Client: What is the target, and where does the antibody sit on it?

Consultant: It is a DUF1330 domain-containing protein from Pseudomonadota. The antibody Fv covers a mostly helical site formed by two separate stretches of the chain. Every structure here is a prediction, and every verdict on binding is drawn from those predictions, with nothing measured.

Client: These are the starting sequences.

Target: MAAYLIADVDITDAAVFEEYRRDVPATEARYGGRYIARGGATKVLEGDWEPHRLVIVEFPNMASLMEWYDSPEYGRLKAIRERSARTRIIALEGMIPTD

Antibody: VH: EVQLVQSGAEVKKPGESLKISCKGSGYTSTYLWIAWVRQMPGKGLEWMGMILPLLSYTRYSPSFQGQVTISADKSITTAYLQWSSLKASDTAMYYCAREDAGTSHSLFYWGQGTLVTVSS VL: DIVMTQTPLSSPVTLGQPASISCRSSQSLLDSNGNNYLSWLQQRPGQPPRLLIYKASNRASGVPDRFSGSGAGTDFTLKISRVEAEDVGVYYCMQGVDEPYTFGGGTKVEIK

Predicted starting complex, target first:
Amino acid sequence: MAAYLIADVDITDAAVFEEYRRDVPATEARYGGRYIARGGATKVLEGDWEPHRLVIVEFPNMASLMEWYDSPEYGRLKAIRERSARTRIIALEGMIPTD
Amino acid sequence: EVQLVQSGAEVKKPGESLKISCKGSGYTSTYLWIAWVRQMPGKGLEWMGMILPLLSYTRYSPSFQGQVTISADKSITTAYLQWSSLKASDTAMYYCAREDAGTSHSLFYWGQGTLVTVSS
Amino acid sequence: DIVMTQTPLSSPVTLGQPASISCRSSQSLLDSNGNNYLSWLQQRPGQPPRLLIYKASNRASGVPDRFSGSGAGTDFTLKISRVEAEDVGVYYCMQGVDEPYTFGGGTKVEIK
Repeated sequence: MAAYLIADVDITDAAVFEEYRRDVPATEARYGGRYIARGGATKVLEGDWEPHRLVIVEFPNMASLMEWYDSPEYGRLKAIRERSARTRIIALEGMIPTD
Repeated sequence: EVQLVQSGAEVKKPGESLKISCKGSGYTSTYLWIAWVRQMPGKGLEWMGMILPLLSYTRYSPSFQGQVTISADKSITTAYLQWSSLKASDTAMYYCAREDAGTSHSLFYWGQGTLVTVSS
Repeated sequence: DIVMTQTPLSSPVTLGQPASISCRSSQSLLDSNGNNYLSWLQQRPGQPPRLLIYKASNRASGVPDRFSGSGAGTDFTLKISRVEAEDVGVYYCMQGVDEPYTFGGGTKVEIK
């Protein structure tokens, strides 16, 4: 089953965050990750959640997603992200498509 | 079967430019990292850097940054190592090597090597 | 840079006897996944390097089971249980945890 990284990113230092944004796709790709959404416009339909920059990355399975998240190459980029953005990140297990 | 075939041996003079190639086959994934490794005569191995051809994304060892250029063909099957101005100290065997499907951080497949000799 | 130190520099061995090569890193090679990013390479005379062991203890495809890797963190060992004539060459450890990736200085295995 596919797994999804879902991140809500509040960029606090755009210049530093650009370093992260430039380098992170290669680290995800190594573990089979592909972008589903990357900072696209959002429209609030209901409720009071107003996401900042929303990112969705699909991985082949939860194990691949977790291996990427805990990898040494992503670990180096994590520090850049933490000093340039406030983030809320979850890993969501997908389902097998049905009707 | 994965194969890496490098271009042939080169004899050059100091100050000349050079571009050597590493062509891969036996494809199993689009996310294939190719590294370049130097072996000076009678010496050990040195990692020069690597490229992910699909994204044209390159990493260099600090020792080689600014000294060489690593690039790839539009077909993403061939990686290159190039010098704009060779020095005698560039005389060495140069290997390309490929990681596996990205999780081992190990060099699974090696080319046959390209001997570069730089002398007056 | 992570410094990789191999011992011994030379290992003359009688055919059929075991050989043991040590590799020590200046920093831990362990990541948050529990992987030790240490590989062992063999370079036979006049040939390119060949991967023997990855992630400290996993044999690469086609590598005979007389080769085994062990260790964790900063201390790693390659063992050849019964040395054969074809095992002559130089053996290198390599770390893949932090750029630049670095190699040990090599251990020459030869038949006496």

I use HC and LC for the heavy and light chains, each numbered sequentially. HC Tyr31 rests against target Ala29. What happens with HC Tyr31 to Asn?

Consultant: That is predicted to be helpful, and it is carried forward. Asn hydrogen-bonds to the backbone of target Ala29, so a short polar group probably suits this spot better than a ring.

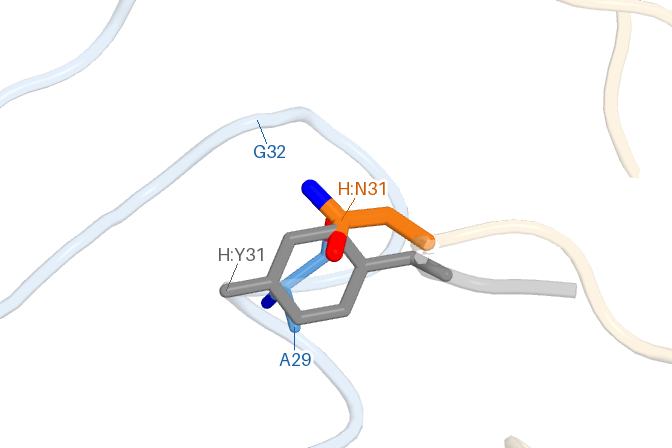
HC Tyr31 to Asn near target Ala29 and Gly32, with the old side chain gray, the new one orange and target residues blue. In every panel, a dashed line is a polar contact in that particular model; the text counts only contacts that most of the models share.

Client: And LC Asp31 to Tyr? The Asp lies against target Pro72.

Consultant: This too is predicted to be helpful, and it joins the best design so far. Tyr covers target Ser71 and Pro72. Aromatic rings pack well on proline, which may outweigh the contacts lost between LC Ser32 and target Asp70, and between LC Asn33 and target Glu67.

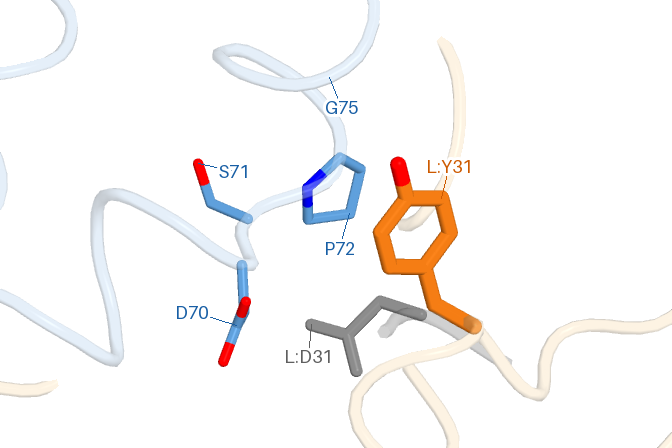
LC Asp31 to Tyr, with target Asp70, Ser71, Pro72 and Gly75.

Client: HC Glu99 forms a salt bridge with target Arg30, while HC Ser104 touches that arginine and hydrogen-bonds to target Tyr31. What about HC Glu99 to Ser with HC Ser104 to Arg?

Consultant: The pair is predicted to be very harmful. The antibody sits differently: Ser99 has no stable partner, and Arg104 reaches target Asp10 and the Ile11 backbone. Losing the original salt bridge is a plausible cause, but the two effects cannot be separated.

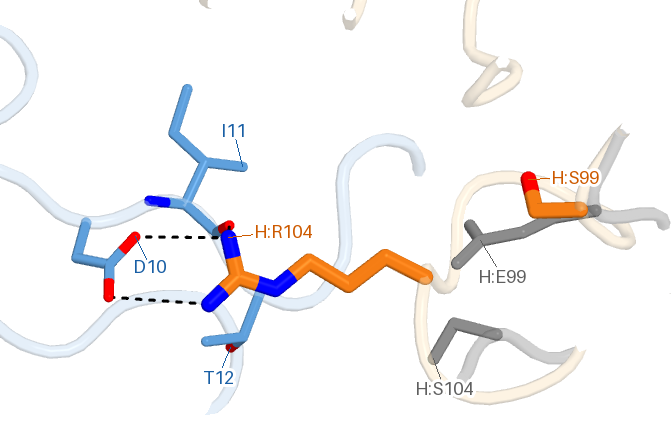
HC Glu99 to Ser and Ser104 to Arg, with the old binder overlaid on the new pose near target Asp10, Ile11 and Thr12.

Client: LC Tyr37 leans on target Pro72. How does LC Tyr37 to Phe fare?

Consultant: It is predicted to be very harmful, and the antibody can no longer be placed reliably. Only the hydroxyl is removed, which suggests it matters, though the proline contact does not explain why.

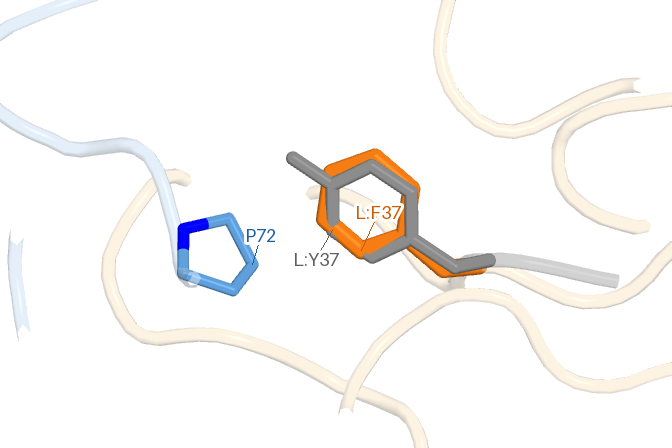
LC Tyr37 to Phe, with target Pro72.

Client: What of HC Leu52 to Glu, where the Leu meets target Ala26?

Consultant: This replacement is predicted to be strongly harmful. Glu touches target Ala29 instead, and despite some gains elsewhere, HC Tyr57 loses its hydrogen bond to target Asp23. A charge is probably ill suited to this nonpolar patch.

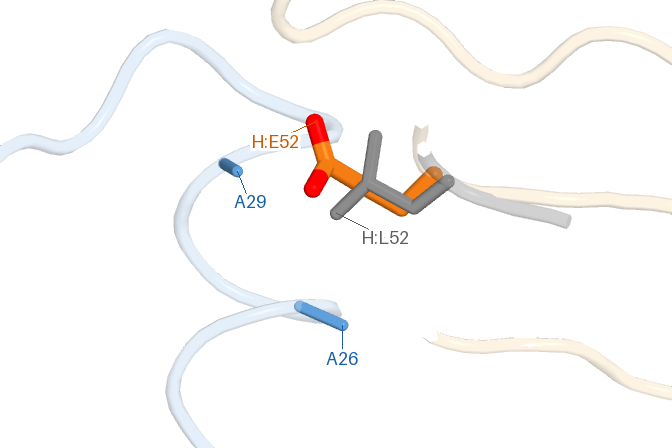
HC Leu52 to Glu beside target Ala26 and Ala29.

Client: HC Leu55 covers target Pro25 and Ala26. What does HC Leu55 to Tyr do?

Consultant: The variant is predicted to be very harmful. No dependable arrangement of the complex emerges, perhaps because the ring is too bulky to fit against the helix.

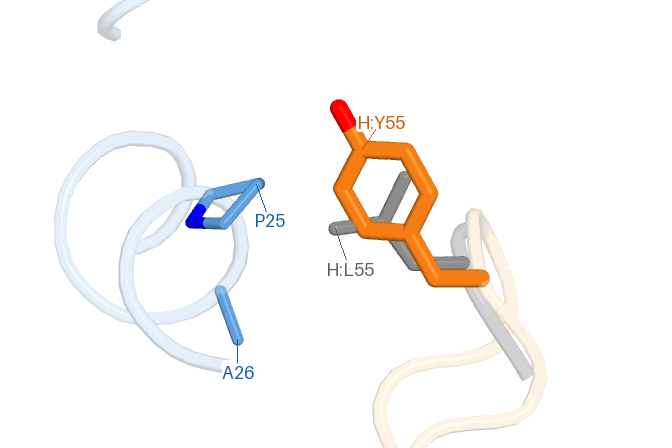
HC Leu55 to Tyr, with target Pro25 and Ala26.

Client: LC Asn33 sits against target Asp70 and hydrogen-bonds to its backbone. And LC Asn33 to Gln?

Consultant: That is predicted to be harmful. Gln still bonds to target Asp70, and its neighbours gain contacts, but the backbone bond is gone. The shorter amide seems to have the better reach.

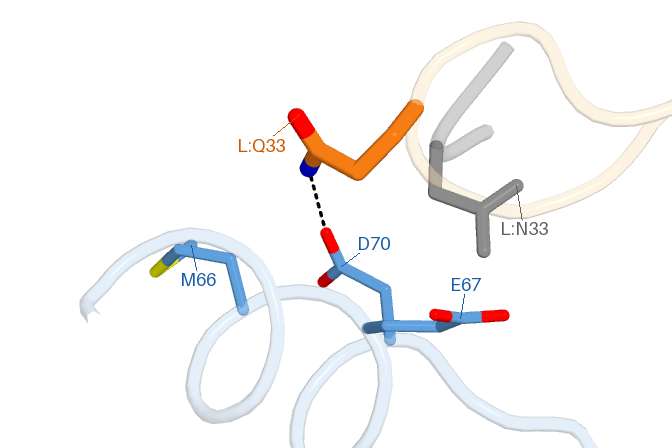
LC Asn33 to Gln, with the old binder overlaid on the new pose near target Met66, Glu67 and Asp70.

Client: Back at the contact with target Pro25 and Ala26, how about HC Leu55 to Ile?

Consultant: Ile is predicted to be harmful. It touches the same residues, but HC Asn31 stops packing against target Ala29. Branching closer to the backbone may disturb the fit.

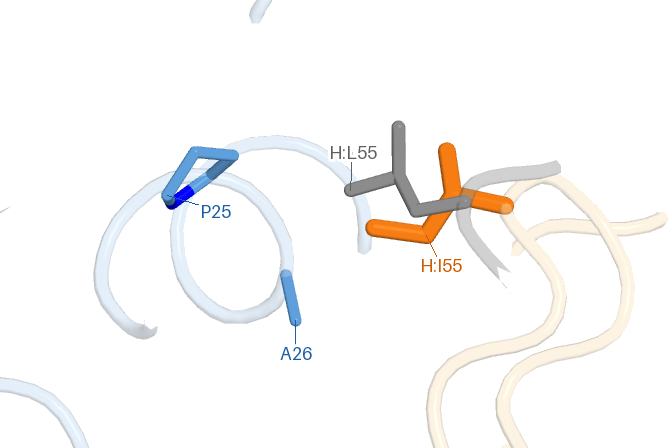
HC Leu55 to Ile beside target Pro25 and Ala26.

Client: HC His105 touches target Arg30 and Pro72 and hydrogen-bonds to target Tyr31 and Glu73. What follows from HC His105 to Tyr?

Consultant: The larger ring is predicted to be harmful. Only the contact with target Arg30 survives, probably because Tyr cannot reproduce the bonding geometry of histidine's ring nitrogens.

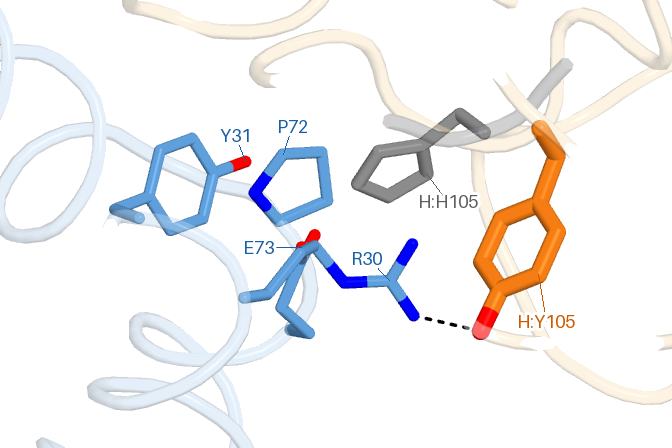
HC His105 to Tyr among target Arg30, Tyr31, Pro72 and Glu73.

Client: HC Trp33 spans target Ala26 and Arg30. What about HC Trp33 to Val?

Consultant: It is predicted to be very harmful. Val reaches only target Arg30, HC Tyr57 lets go of target Asp23, and HC His105 comes away from the arginine. A large side chain here may support the surrounding contacts.

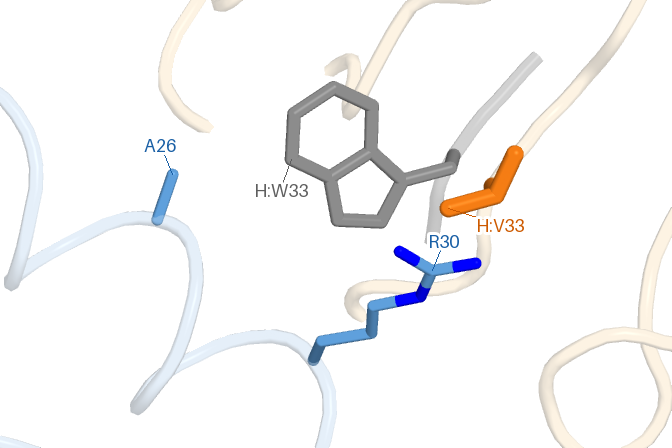
HC Trp33 to Val, with target Ala26 and Arg30.

Client: And HC Trp33 to Arg, starting from those same contacts?

Consultant: Arg is likewise predicted to be very harmful. It bonds to the backbone of target Ala26 but puts a positive charge against target Arg30, so repulsion is a likely cause. HC His105 also loses its bond to target Tyr31.

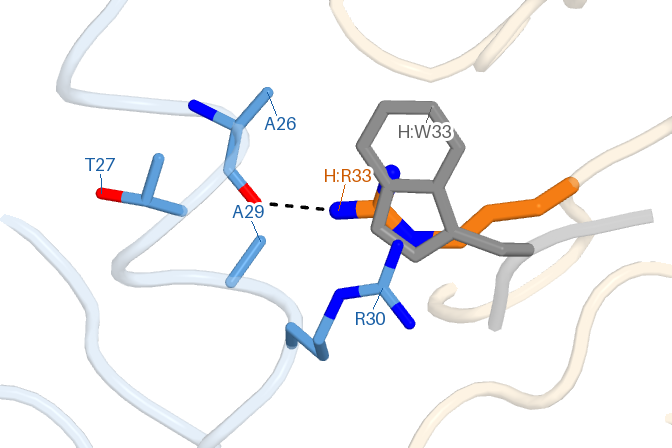
HC Trp33 to Arg near target Ala26, Thr27, Ala29 and Arg30.

Client: What happens with HC Ser104 to Gly, given that the Ser contacts target Arg30 and Tyr31?

Consultant: This variant is predicted to be harmful. Gly makes no lasting contact, and HC His105 gains a bond to target Arg30 while losing target Tyr31 and Pro72. The serine may help hold the loop in shape.

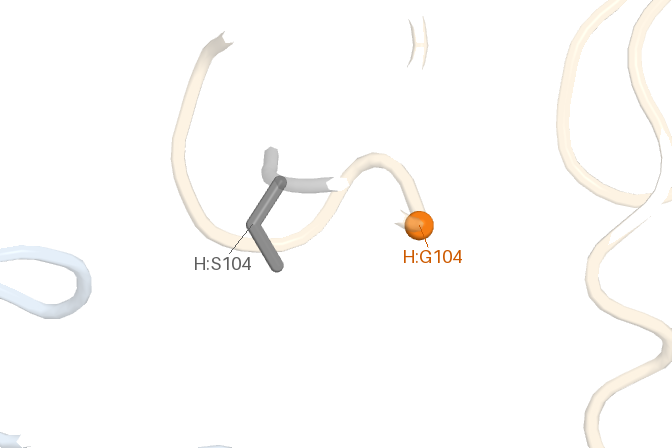
HC Ser104 to Gly, with the old binder overlaid on the new pose.

Client: HC Gly102 only grazes target Glu67. How does HC Gly102 to Pro fare?

Consultant: Pro is predicted to be helpful, and it enters the best design so far. It nestles against target Arg30 and Tyr31, and its backbone hydrogen-bonds to both. Nearby, HC Leu52 and Thr103 gain contacts while HC Trp33 and His105 lose some. Proline restricts the backbone and may hold the loop in a useful shape.

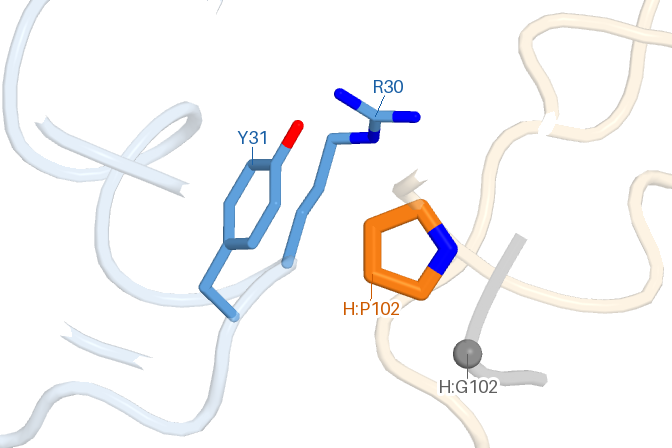
HC Gly102 to Pro, with the old binder overlaid on the new pose near target Arg30 and Tyr31.

Client: HC Ala101 has no consistent contact with the target. What of HC Ala101 to Ser?

Consultant: The replacement is predicted to be helpful and is kept. Ser merely brushes target Arg30, so the contacts do not explain the gain.

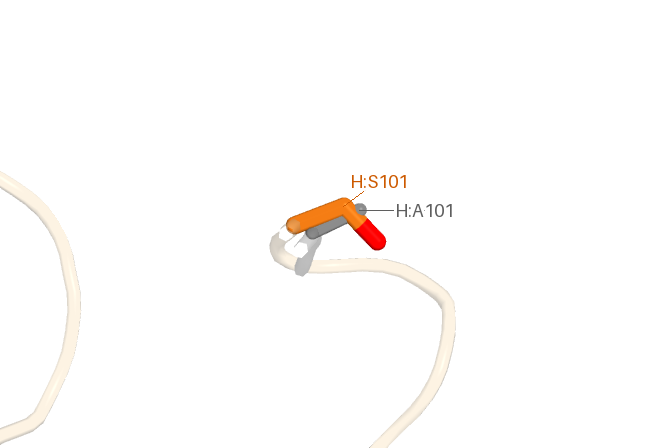
A close view of HC Ala101 to Ser.

Client: HC Trp33 now rests on target Arg30 alone. And HC Trp33 to Glu?

Consultant: That is predicted to be harmful. Glu forms a salt bridge with target Arg30, and HC Asn31 also reaches that residue, but HC Leu52 loses it. With HC Glu99 already paired to the arginine, another acid may be worth less than a ring.

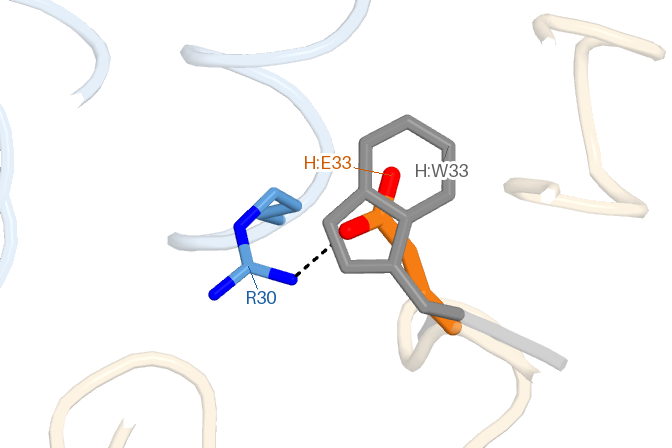
HC Trp33 to Glu beside target Arg30.

Client: HC His105 now touches target Pro72 and bonds to target Glu73. What does HC His105 to Trp do?

Consultant: Trp is predicted to be harmful. It lies against target Glu73 without the hydrogen bond and leaves the proline, while HC Pro102 loses its bond to target Tyr31. The ring is probably too large.

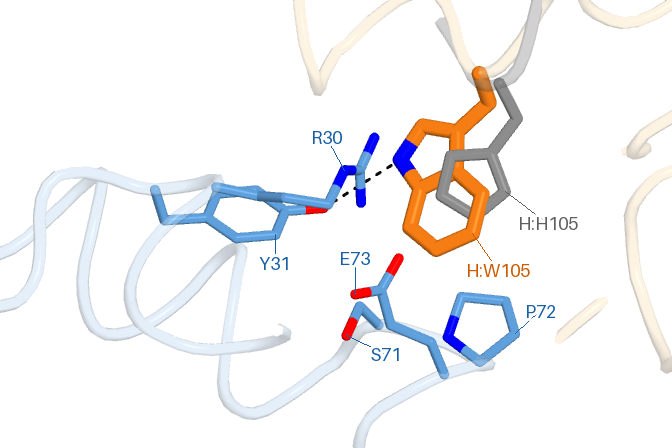
HC His105 to Trp among target Arg30, Tyr31, Ser71, Pro72 and Glu73.

Client: What about HC Trp33 to Tyr with LC Val97 to Ile? The old residues meet target Arg30 and Pro72, respectively.

Consultant: Together they are predicted to be helpful, and both are kept. Each retains its partner, so a closer fit is possible, but neither can be credited alone.

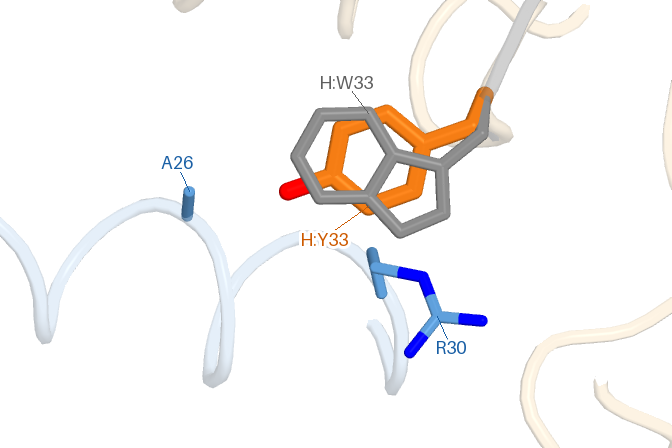
HC Trp33 to Tyr, with target Ala26 and Arg30.

Client: Which design is best overall?

Consultant: That last variant, whose predicted binding is far better than the start's, with a confidently modelled interface. It carries HC Asn31, Tyr33, Ser101 and Pro102, plus LC Tyr31 and Ile97.

Its sequence: VH: EVQLVQSGAEVKKPGESLKISCKGSGYTSTNLYIAWVRQMPGKGLEWMGMILPLLSYTRYSPSFQGQVTISADKSITTAYLQWSSLKASDTAMYYCAREDSPTSHSLFYWGQGTLVTVSS VL: DIVMTQTPLSSPVTLGQPASISCRSSQSLLYSNGNNYLSWLQQRPGQPPRLLIYKASNRASGVPDRFSGSGAGTDFTLKISRVEAEDVGVYYCMQGIDEPYTFGGGTKVEIK

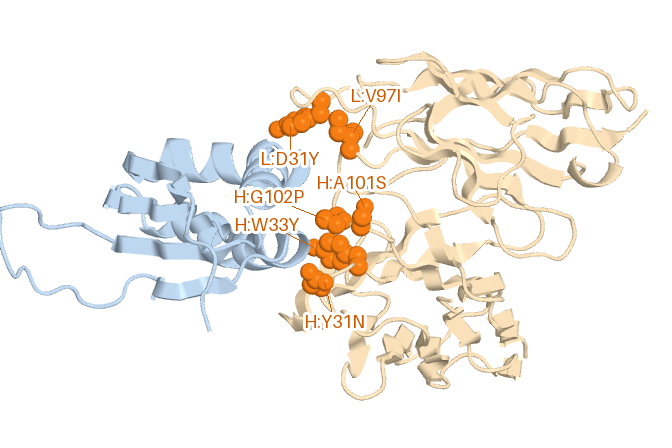
The whole final complex, with the target pale blue, the binder pale orange and side chains that differ from the start as orange spheres.

Client: So what does this target want from a binder?

Consultant: The predictions favor surrounding target Arg30 and Pro72. The arginine takes an acid at HC 99, an aromatic ring at HC 33 and proline at HC 102. Target Pro72 takes tyrosines at LC 31 and 37, an aliphatic side chain at LC 97, and histidine at HC 105, which also bonds to target Glu73.

Around these, they favor leucines at HC 52 and 55 over the nonpolar patch at target Ala26, and asparagines at HC 31 and LC 33 to bond with the target's backbone. Serines are preferred at HC 101 and 104, and HC Tyr57 and Arg59 engage target Asp23.

They weigh against a small or charged residue at HC 33, an acid at HC 52, Tyr or Ile at HC 55 and larger rings at HC 105. Even conservative replacements, such as lengthening LC Asn33 or removing the hydroxyl of LC Tyr37, are expected to weaken binding.